Researcher: The target is hemerythrin from Oxalicibacterium faecigallinarum.

Target sequence: MSENIYEALRASHELQRTLCRKMLRASPKGDNRKALAKELAEELAAHAAAEERFLYAPILMNDMGLDPSRHALSEHHKIDEAVEKLSSLDPSGEAWLNHAKELSKLVHHHLKEEEKKFFQISGKILSDTQKTRLATQYRKDYQRMHHVLASK

Starting minibinder: MTWDLLSDEEKKIVEKAAKKLGIVLEPFKRKGRFIVRKIEENGKISYIVVILKPASDKDPDTYVIGYYMLIEADAEANPLSIRAKEGNKEIKL

Modelled complex:
């Protein structure tokens, strides 16, 4: 198996970007806004949980990784709060669209910062063997978390 | 991740370790975040547990390390040994 943790995480990052774009383009009429926001929320939560277990945990143990990991966790929290707030708003309203745009901005900022900075730092910490082993562990947990979240 | 997203095994090891260390978990379950990683090597089971808390009431969106734990455990998630830090200070069991 040659997939590394960064390739596995980038697959979710691209899906998150796509879901943000679809959510912002969805008609205020019908159920599409609600369905896409739910799909995005599940993707964000499943990705973050598996990423925290299989990337952030090992990186937090290294002096070089501590501050970047705390920053990333704070961004996960802000995204979680934005998702919760969006779920409390009427999907047909202007307030919903404004908050959905803010959620998309938070997601894009987080993903860009991770891909440009965090992955580089983690690449200095993790061995090649760890990178491939963590990919397998991440993908298994990511799938498990989607099943957990879908049943709620 | 928030407390509700931990598996039953993960919740068990966190609760048992917190009890041995005298940590009151309820504030962290409401406002904190948890990272738990199980490691199985050479027939031994261990866990890394990180409990994070808001930096302050004034800055509730920034998270800092509350506790960091390295736990050796048996197959029933009973802690056999715990090495832990609160912030920068080591806690002895």
């Amino acid at each position: 198996m040659s997939e590394n943790i960064y390739e596995a995480l980038r697959a979710s990052h691209e899906l998150q970007r796509t879901l943000c774009r679809k959510m912002l383009r969805a008609s205020p009429k019908g159920d599409n806004r609600k369905a896409l926001a739910k799909e995005l929320a599940e993707e964000l939560a499943a990705h973050a949980a598996a990423e925290e277990r299989f990337l952030y945990a090992p990186i937090l143990m290294n002096d070089m990784g501590l501050d970047p990991s705390r920053h990333a966790l704070s961004e996960h929290h802000k995204i979680d709060e934005a998702v919760e707030k969006l779920s409390s708003l009427d999907p047909s309203g202007e307030a919903w669209l404004n908050h959905a745009k803010e959620l998309s901005k938070l997601v894009h900022h987080h993903l860009k910062e991770e891909e440009k900075k965090f992955f580089q730092i983690s690449g200095k910490i993790l061995s090649d063997t760890q990178k491939t082993r963590l990919a397998t562990q991440y993908r298994k947990d990511y799938q498990r978390m989607h099943h957990v979240l879908a049943s709620k | 991740m928030t407390w509700d997203l931990l598996s039953d095994e993960e919740k068990k090891i966190v609760e048992k370790a917190a009890k041995k260390l005298g940590i009151v978990l309820e504030p962290f379950k409401r406002k904190g975040r948890f990272i738990v990683r199980k490691i199985e090597e050479n027939g031994k089971i261990s866990y890394i547990v990180v409990i994070l808390k808001p930096a302050s009431d004034k800055d509730p969106d920034t998270y800092v390390i509350g506790y960091y734990m390295l736990i050796e455990a048996d197959a029933e998630a009973n802690p056999l040994s715990i090495r832990a830090k609160e912030g920068n200070k080591e806690i002895k069991l």

All structures and shifts in binding discussed here are computed, and none has been confirmed by measurement.

The first round puts methionine in place of the binder's Arg37, a strand residue resting on target Ala57. True or false: this variant would outperform the starting design.

Modeller: True, it is predicted to bind far better, and it becomes the template. Met37 keeps Ala57 and adds the target's Phe54 and Pro58. This patch is nonpolar, so a flexible, uncharged side chain probably suits it better than arginine.

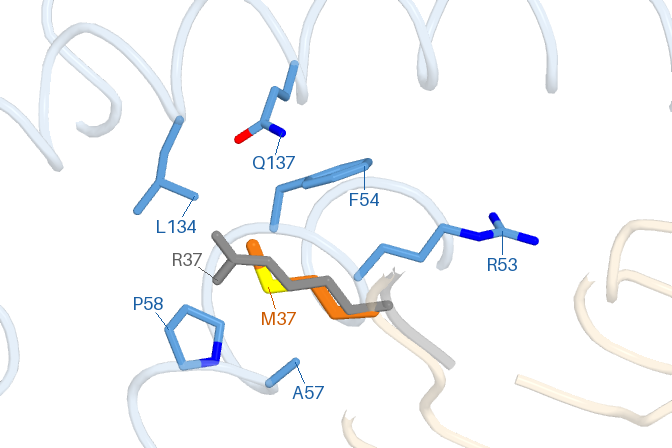
Methionine in place of Arg37 near Phe54, Ala57 and Pro58, with the old side chain gray, the new one orange and target residues blue. Each close-up shows one of several predicted models, with close polar atoms joined by dashes; the description keeps to bonds found in a majority of the models.

Researcher: The binder's Asn88, in a loop, has no steady target contact. Does lysine there weaken or strengthen the association?

Modeller: Neither, according to the prediction, so the template stays. Lys88 finds no lasting partner either, which likely explains the tie.

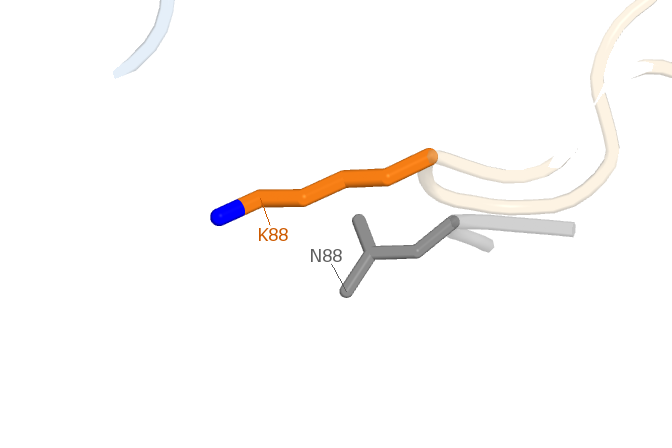
Lysine in place of Asn88, with no target residue near enough to draw.

Researcher: Evaluate glutamate in place of the binder's Asp4, phenylalanine in place of Leu5 and isoleucine in place of Glu40. Asp4 forms a salt bridge with target Lys152. Its loop neighbour Leu5 lies against target Met145 and hydrogen-bonds through the backbone to Arg53. Glu40, on a strand, grazes target Arg133.

Modeller: The variant probably underperforms the template by a wide margin, and no reliable pose emerges. Disturbing two adjacent anchors may be responsible, but the three changes cannot be separated.

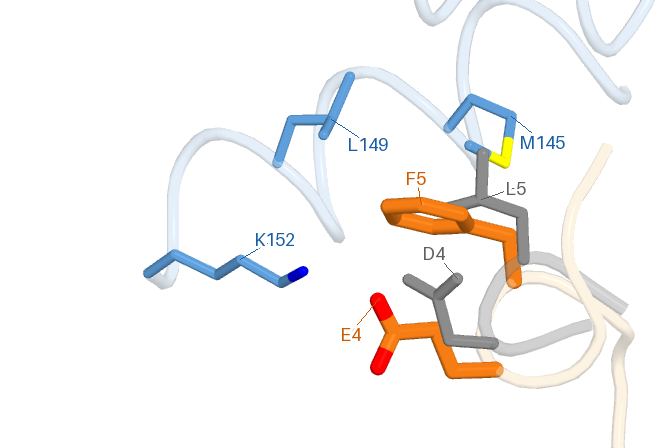
Phenylalanine in place of Leu5 and glutamate in place of Asp4, near target Met145, Leu149 and Lys152.

Researcher: The binder's Leu70 reaches from a strand to target Met61. True or false: alanine in its place would beat the template.

Modeller: False, it is expected to underperform. Ala70 makes no steady contact, and binder Met37 also loses target Phe54. A methyl group seems too short to cover Met61.

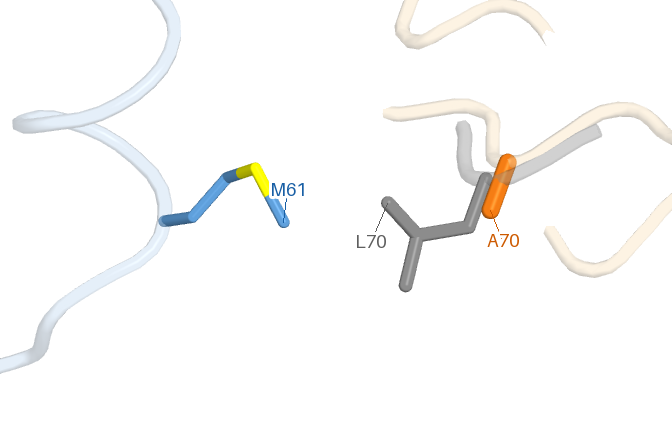
Alanine in place of Leu70, beside target Met61.

Researcher: Next comes isoleucine in place of both Met37 and Val64 of the binder. Met37 covers target Phe54, Ala57 and Pro58, while Val64, in a helix, just brushes target Arg70. Weaker or stronger?

Modeller: Much weaker in the prediction, with no dependable placement of the binder. Branched isoleucine may fit the patch less well than methionine, though the change at 64 could also be responsible.

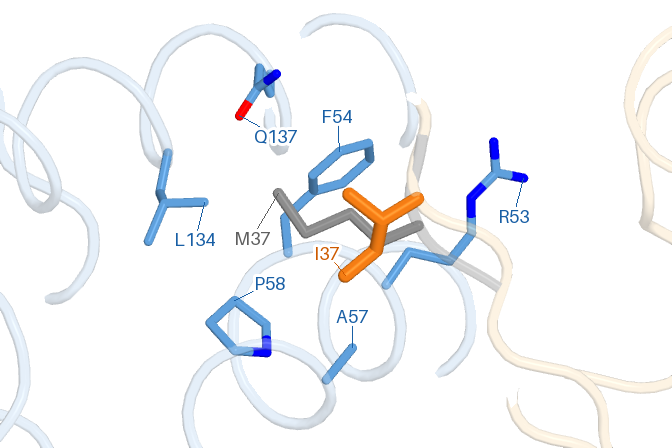
Isoleucine in place of Met37, near target Phe54, Ala57 and Pro58.

Researcher: How does glutamine in place of the binder's Leu5 compare with the template? Leucine there contacts target Met145 and Arg53.

Modeller: It probably falls far short, and the model cannot settle on a pose. A polar amide is presumably a poor substitute for leucine against the greasy side chain of Met145.

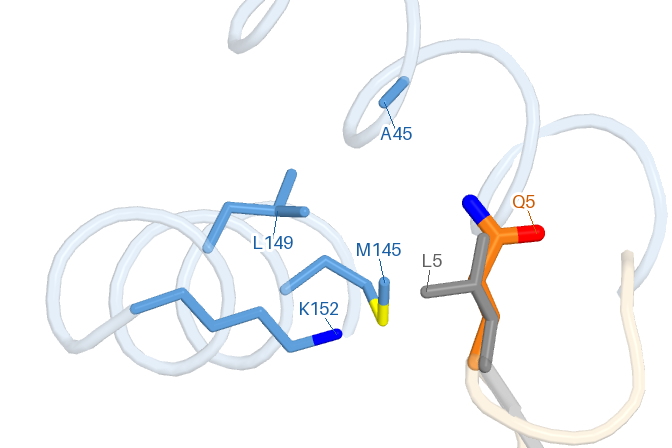
Glutamine in place of Leu5, near target Ala45, Met145 and Leu149.

Researcher: Glu10, in the binder's first helix, forms a salt bridge with target Arg53. True or false: glutamine in its place would outperform the template.

Modeller: False, predicted binding is far worse and the pose is uncertain. Glutamine has nearly the same shape but no charge, which suggests that the negative charge facing Arg53 is what matters.

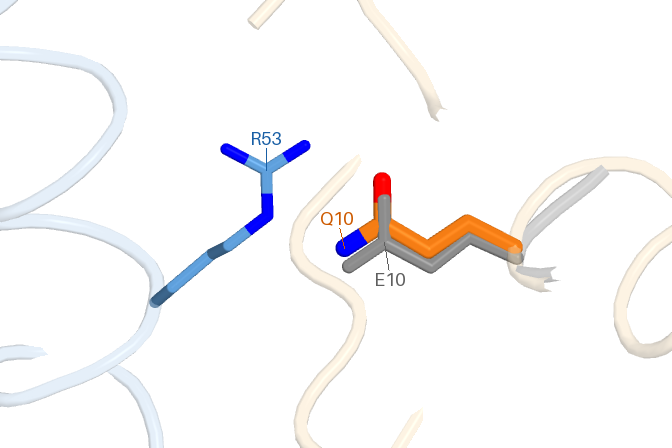
Glutamine in place of Glu10 near target Arg53, with the variant overlaid on the earlier design's pose.

Researcher: Take lysine in place of the binder's Ser7, and tryptophan in place of both Ile35 and Val36. Ser7, in a loop, skims target Arg53 and Arg144. On the strand, Ile35 sits against target Glu52, Ala57 and Leu73, and Val36 grazes Arg53. Does this weaken or strengthen binding?

Modeller: It is computed to weaken it greatly, leaving no trustworthy pose. Two large rings could crowd the target's helix, and lysine brings positive charge near two arginines, but neither explanation is tested alone.

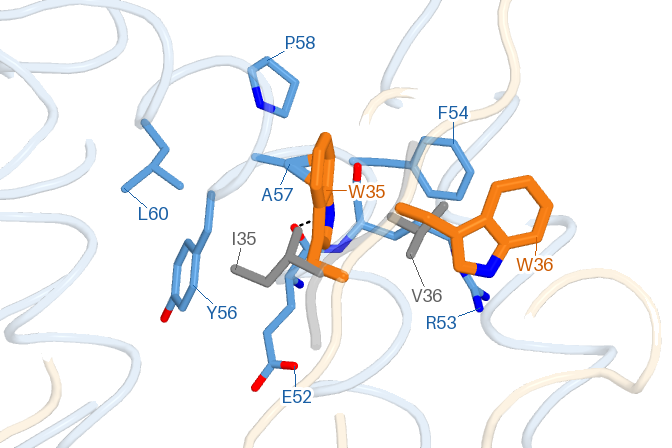
Tryptophan in place of Ile35 and Val36, near target Glu52, Arg53 and Ala57.

Researcher: Evaluate methionine in place of the binder's Leu5, with leucine in place of both Met37 and Ile48. Leu5 contacts target Met145 and Arg53, Met37 covers the patch around Phe54, and the strand residue Ile48 rests on target Met61.

Modeller: This probably does far worse than the template, and it has no convincing pose. All three changes stay hydrophobic, so shape seems to matter too, though the loss cannot be assigned to one site.

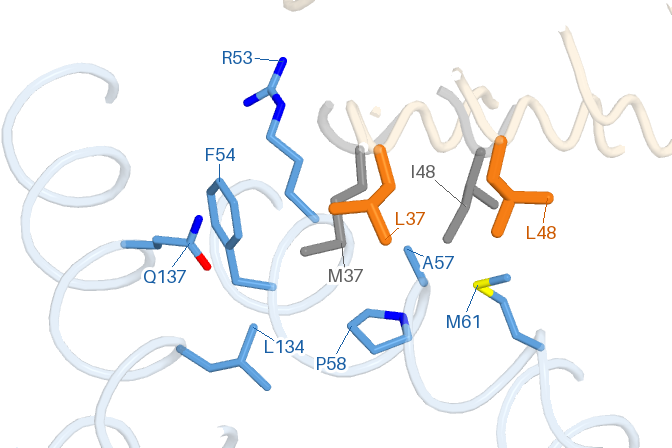
Leucine in place of Met37 and Ile48, near target Phe54, Ala57, Pro58 and Met61.

Researcher: Now only methionine in place of the binder's Leu5, the residue against target Met145. True or false: it would outperform the template.

Modeller: False, it is predicted to underperform. Met5 keeps Met145 and the backbone bond to Arg53, and adds the target's Ala45 and Leu149. However, binder Asp4 loses its salt bridge to Lys152. The longer side chain may shift the loop, costing more than the extra packing returns.

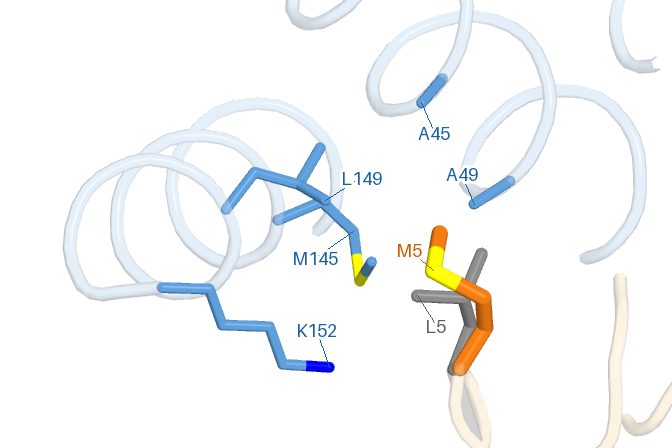
Methionine in place of Leu5, near target Ala45, Met145, Leu149 and Lys152.

Researcher: Consider lysine in place of the binder's Met1 and Arg33, and proline in place of Ser7. Met1 lies on target Ala49 and Arg53, with a backbone hydrogen bond to Glu52. Arg33, on a strand, pairs with target Glu52 and Asp80 and leans on His77. Ser7 skims Arg53 and Arg144. Is the association weakened or strengthened?

Modeller: Greatly weakened, in the model. Lys1 has no stable contact, Lys33 keeps only Asp80, and Pro7 just brushes Arg53. Binder Ile35 trades Ala57 for Arg53, while Asp4's salt bridge and Leu5's backbone bond disappear. The opening loop appears to loosen, and lysine may be unable to span two acids as arginine does.

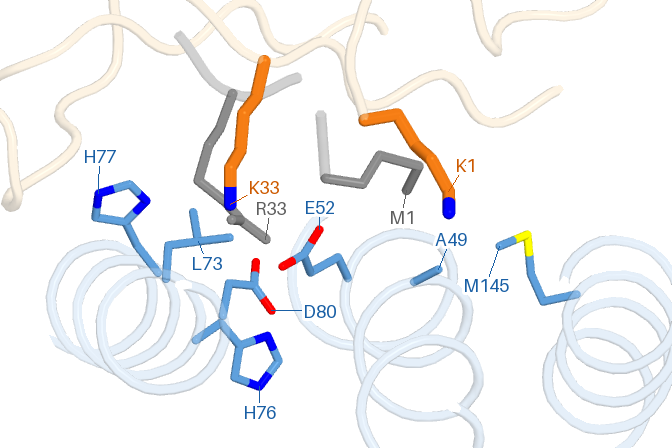
Lysine in place of Arg33 and Met1, near target Ala49, Glu52, His77 and Asp80.

Researcher: Evaluate tyrosine in place of Pro60 and serine in place of Thr62, both in the binder's third helix. The old residues lightly touch target His77 and Ser74, respectively.

Modeller: The pair probably outperforms the template, and is carried forward. Tyr60 packs against His77, while Ser62 still only grazes Ser74. Binder Tyr63 gains packing on Ser74, and Ile65 lets go of target Arg70. An aromatic ring against histidine is a plausible source of the gain, but serine may contribute.

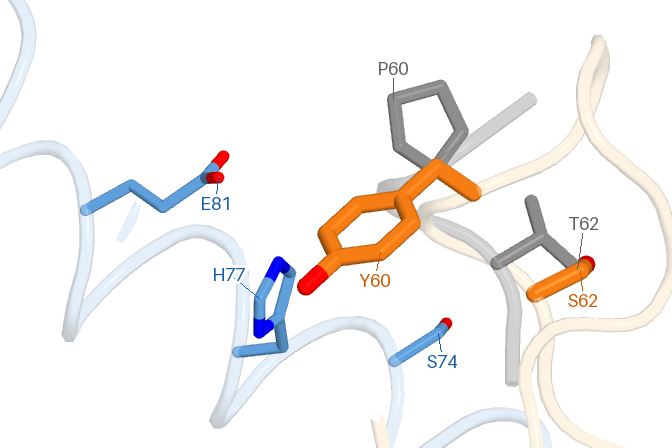
Tyrosine in place of Pro60 and serine in place of Thr62, near target Ser74, His77 and Glu81.

Researcher: Next are tryptophan in place of the binder's Ile35, methionine in place of Asp61 and arginine in place of Val64. Ile35 contacts target Glu52, Ala57 and Leu73. Asp61, in the third helix, has a backbone bond to target Ser74, rests on Lys78 and lies near the like-charged Glu81. Val64 brushes target Arg70. True or false: this would beat the template.

Modeller: False, it is expected to bind far worse, with no credible pose. Both variants with Trp35 fare badly, hinting at limited room, although neither isolates it. Arg64 could also repel the target's Arg70.

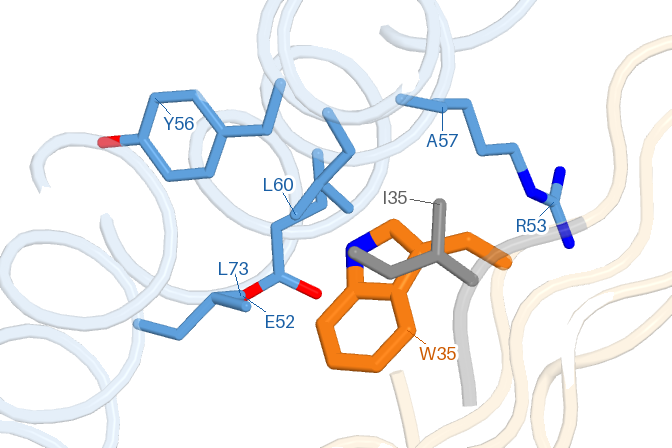
Tryptophan in place of Ile35, near target Glu52, Ala57 and Leu73.

Researcher: What about tyrosine in place of the binder's Met37 and aspartate in place of Leu52? Met37 covers target Phe54, Ala57 and Pro58, and Leu52 reaches from a strand to target Leu73. Weaker or stronger?

Modeller: Far weaker, by prediction. Tyr37 keeps Ala57 and Pro58 but misses Phe54, and Asp52 exchanges Leu73 for a salt bridge with target Arg70. Binder Arg33 and Tyr60 pick up His77 and Glu81, respectively. Meanwhile binder Val50 leaves Leu60, Glu41 loses its salt bridge to Arg133, and Asp61 loses its bond to Ser74. The new contacts apparently cannot repay these losses, whichever change causes them.

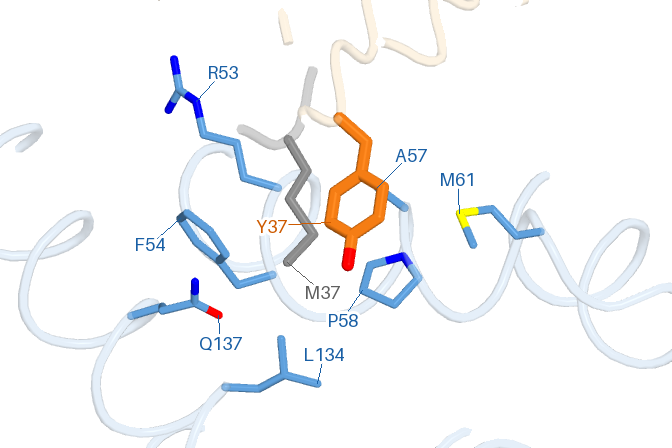
Tyrosine in place of Met37, near target Phe54, Ala57 and Pro58.

Researcher: Evaluate tyrosine in place of the binder's Leu5, which contacts target Met145 and Arg53.

Modeller: It probably underperforms the template badly. Tyr5 holds both contacts and adds target Ala45, and binder Tyr63 gains Leu73. Yet the bridge from Asp4 to target Lys152 breaks, as it does with methionine. Leucine's compact shape may let the loop hold Met145 and Lys152 together.

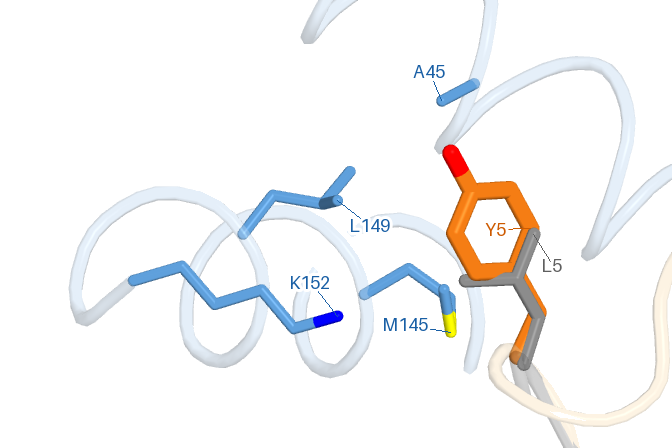
Tyrosine in place of Leu5, near target Ala45, Met145 and Lys152.

Researcher: The binder's Met1 lies against target Ala49, Glu52 and Arg53, with a backbone bond to Glu52. True or false: lysine in its place, as the only change, would outperform the template.

Modeller: False, predicted binding drops sharply and no clear pose remains. This spot seems to favor nonpolar packing, and a positive charge beside Arg53 may be unwelcome despite the nearby Glu52.

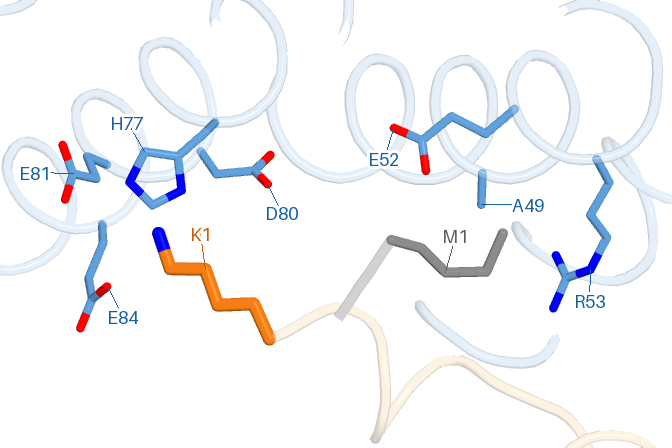
Lysine in place of Met1 near target Ala49, Glu52 and Arg53, with the variant overlaid on the earlier design's pose.

Researcher: Take lysine in place of the binder's loop residues Val24 and Asn88, and tyrosine in place of Lys85 on a strand. None of the three has a steady target contact. Does this weaken or strengthen the association?

Modeller: It is predicted to strengthen it, and the variant becomes the template. Tyr85 settles against target Leu66, Lys88 grazes target Arg70, and Lys24 has no lasting partner. Since Lys88 alone made no difference in an earlier template, the ring on Leu66 is the likeliest explanation, though it is not isolated.

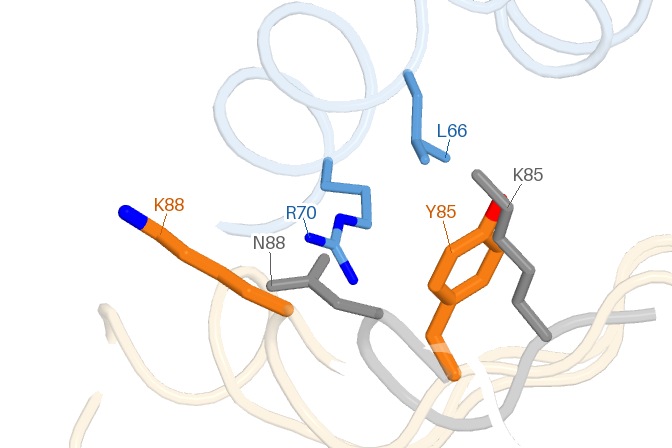
Tyrosine in place of Lys85 and lysine in place of Asn88 near target Leu66 and Arg70, with the old binder overlaid on the new pose.

Researcher: Which design is best overall?

Modeller: That one, which carries Lys24, Met37, Tyr60, Ser62, Tyr85 and Lys88. It has a confidently modelled interface and is predicted to bind far better than the start.

Final sequence: MTWDLLSDEEKKIVEKAAKKLGIKLEPFKRKGRFIVMKIEENGKISYIVVILKPASDKDYDSYVIGYYMLIEADAEANPLSIRAYEGKKEIKL

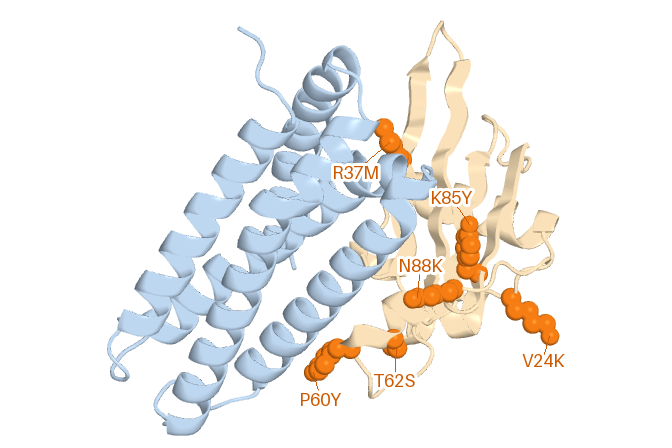
The final complex, with the target pale blue, the binder pale orange and side chains that differ from the start as orange spheres.

Researcher: What does this target want from a binder?

Modeller: The predictions favor a nonpolar centre on the binder's strands: methionine at 37 over the target's Phe54, Ala57 and Pro58, isoleucine at 35 against Ala57 and Leu73, and leucine at 70 on Met61. Tyrosines at binder positions 60 and 85 appear to extend that surface to His77 and Leu66, though each arrives with other changes.

They also favor keeping the binder's Met1 on Ala49 and Leu5 on Met145, along with its charge pairs: Glu10 with Arg53, Asp4 with Lys152, and Arg33 with Glu52 and Asp80.

They argue against charge at binder position 1, polar or larger residues at 5, neutralizing 10 and shortening 70. Less certainly, they discourage tryptophan at 35, aspartate at 52, and branched or aromatic residues at 37. In these models, extra contacts are a poor trade when they displace an existing anchor.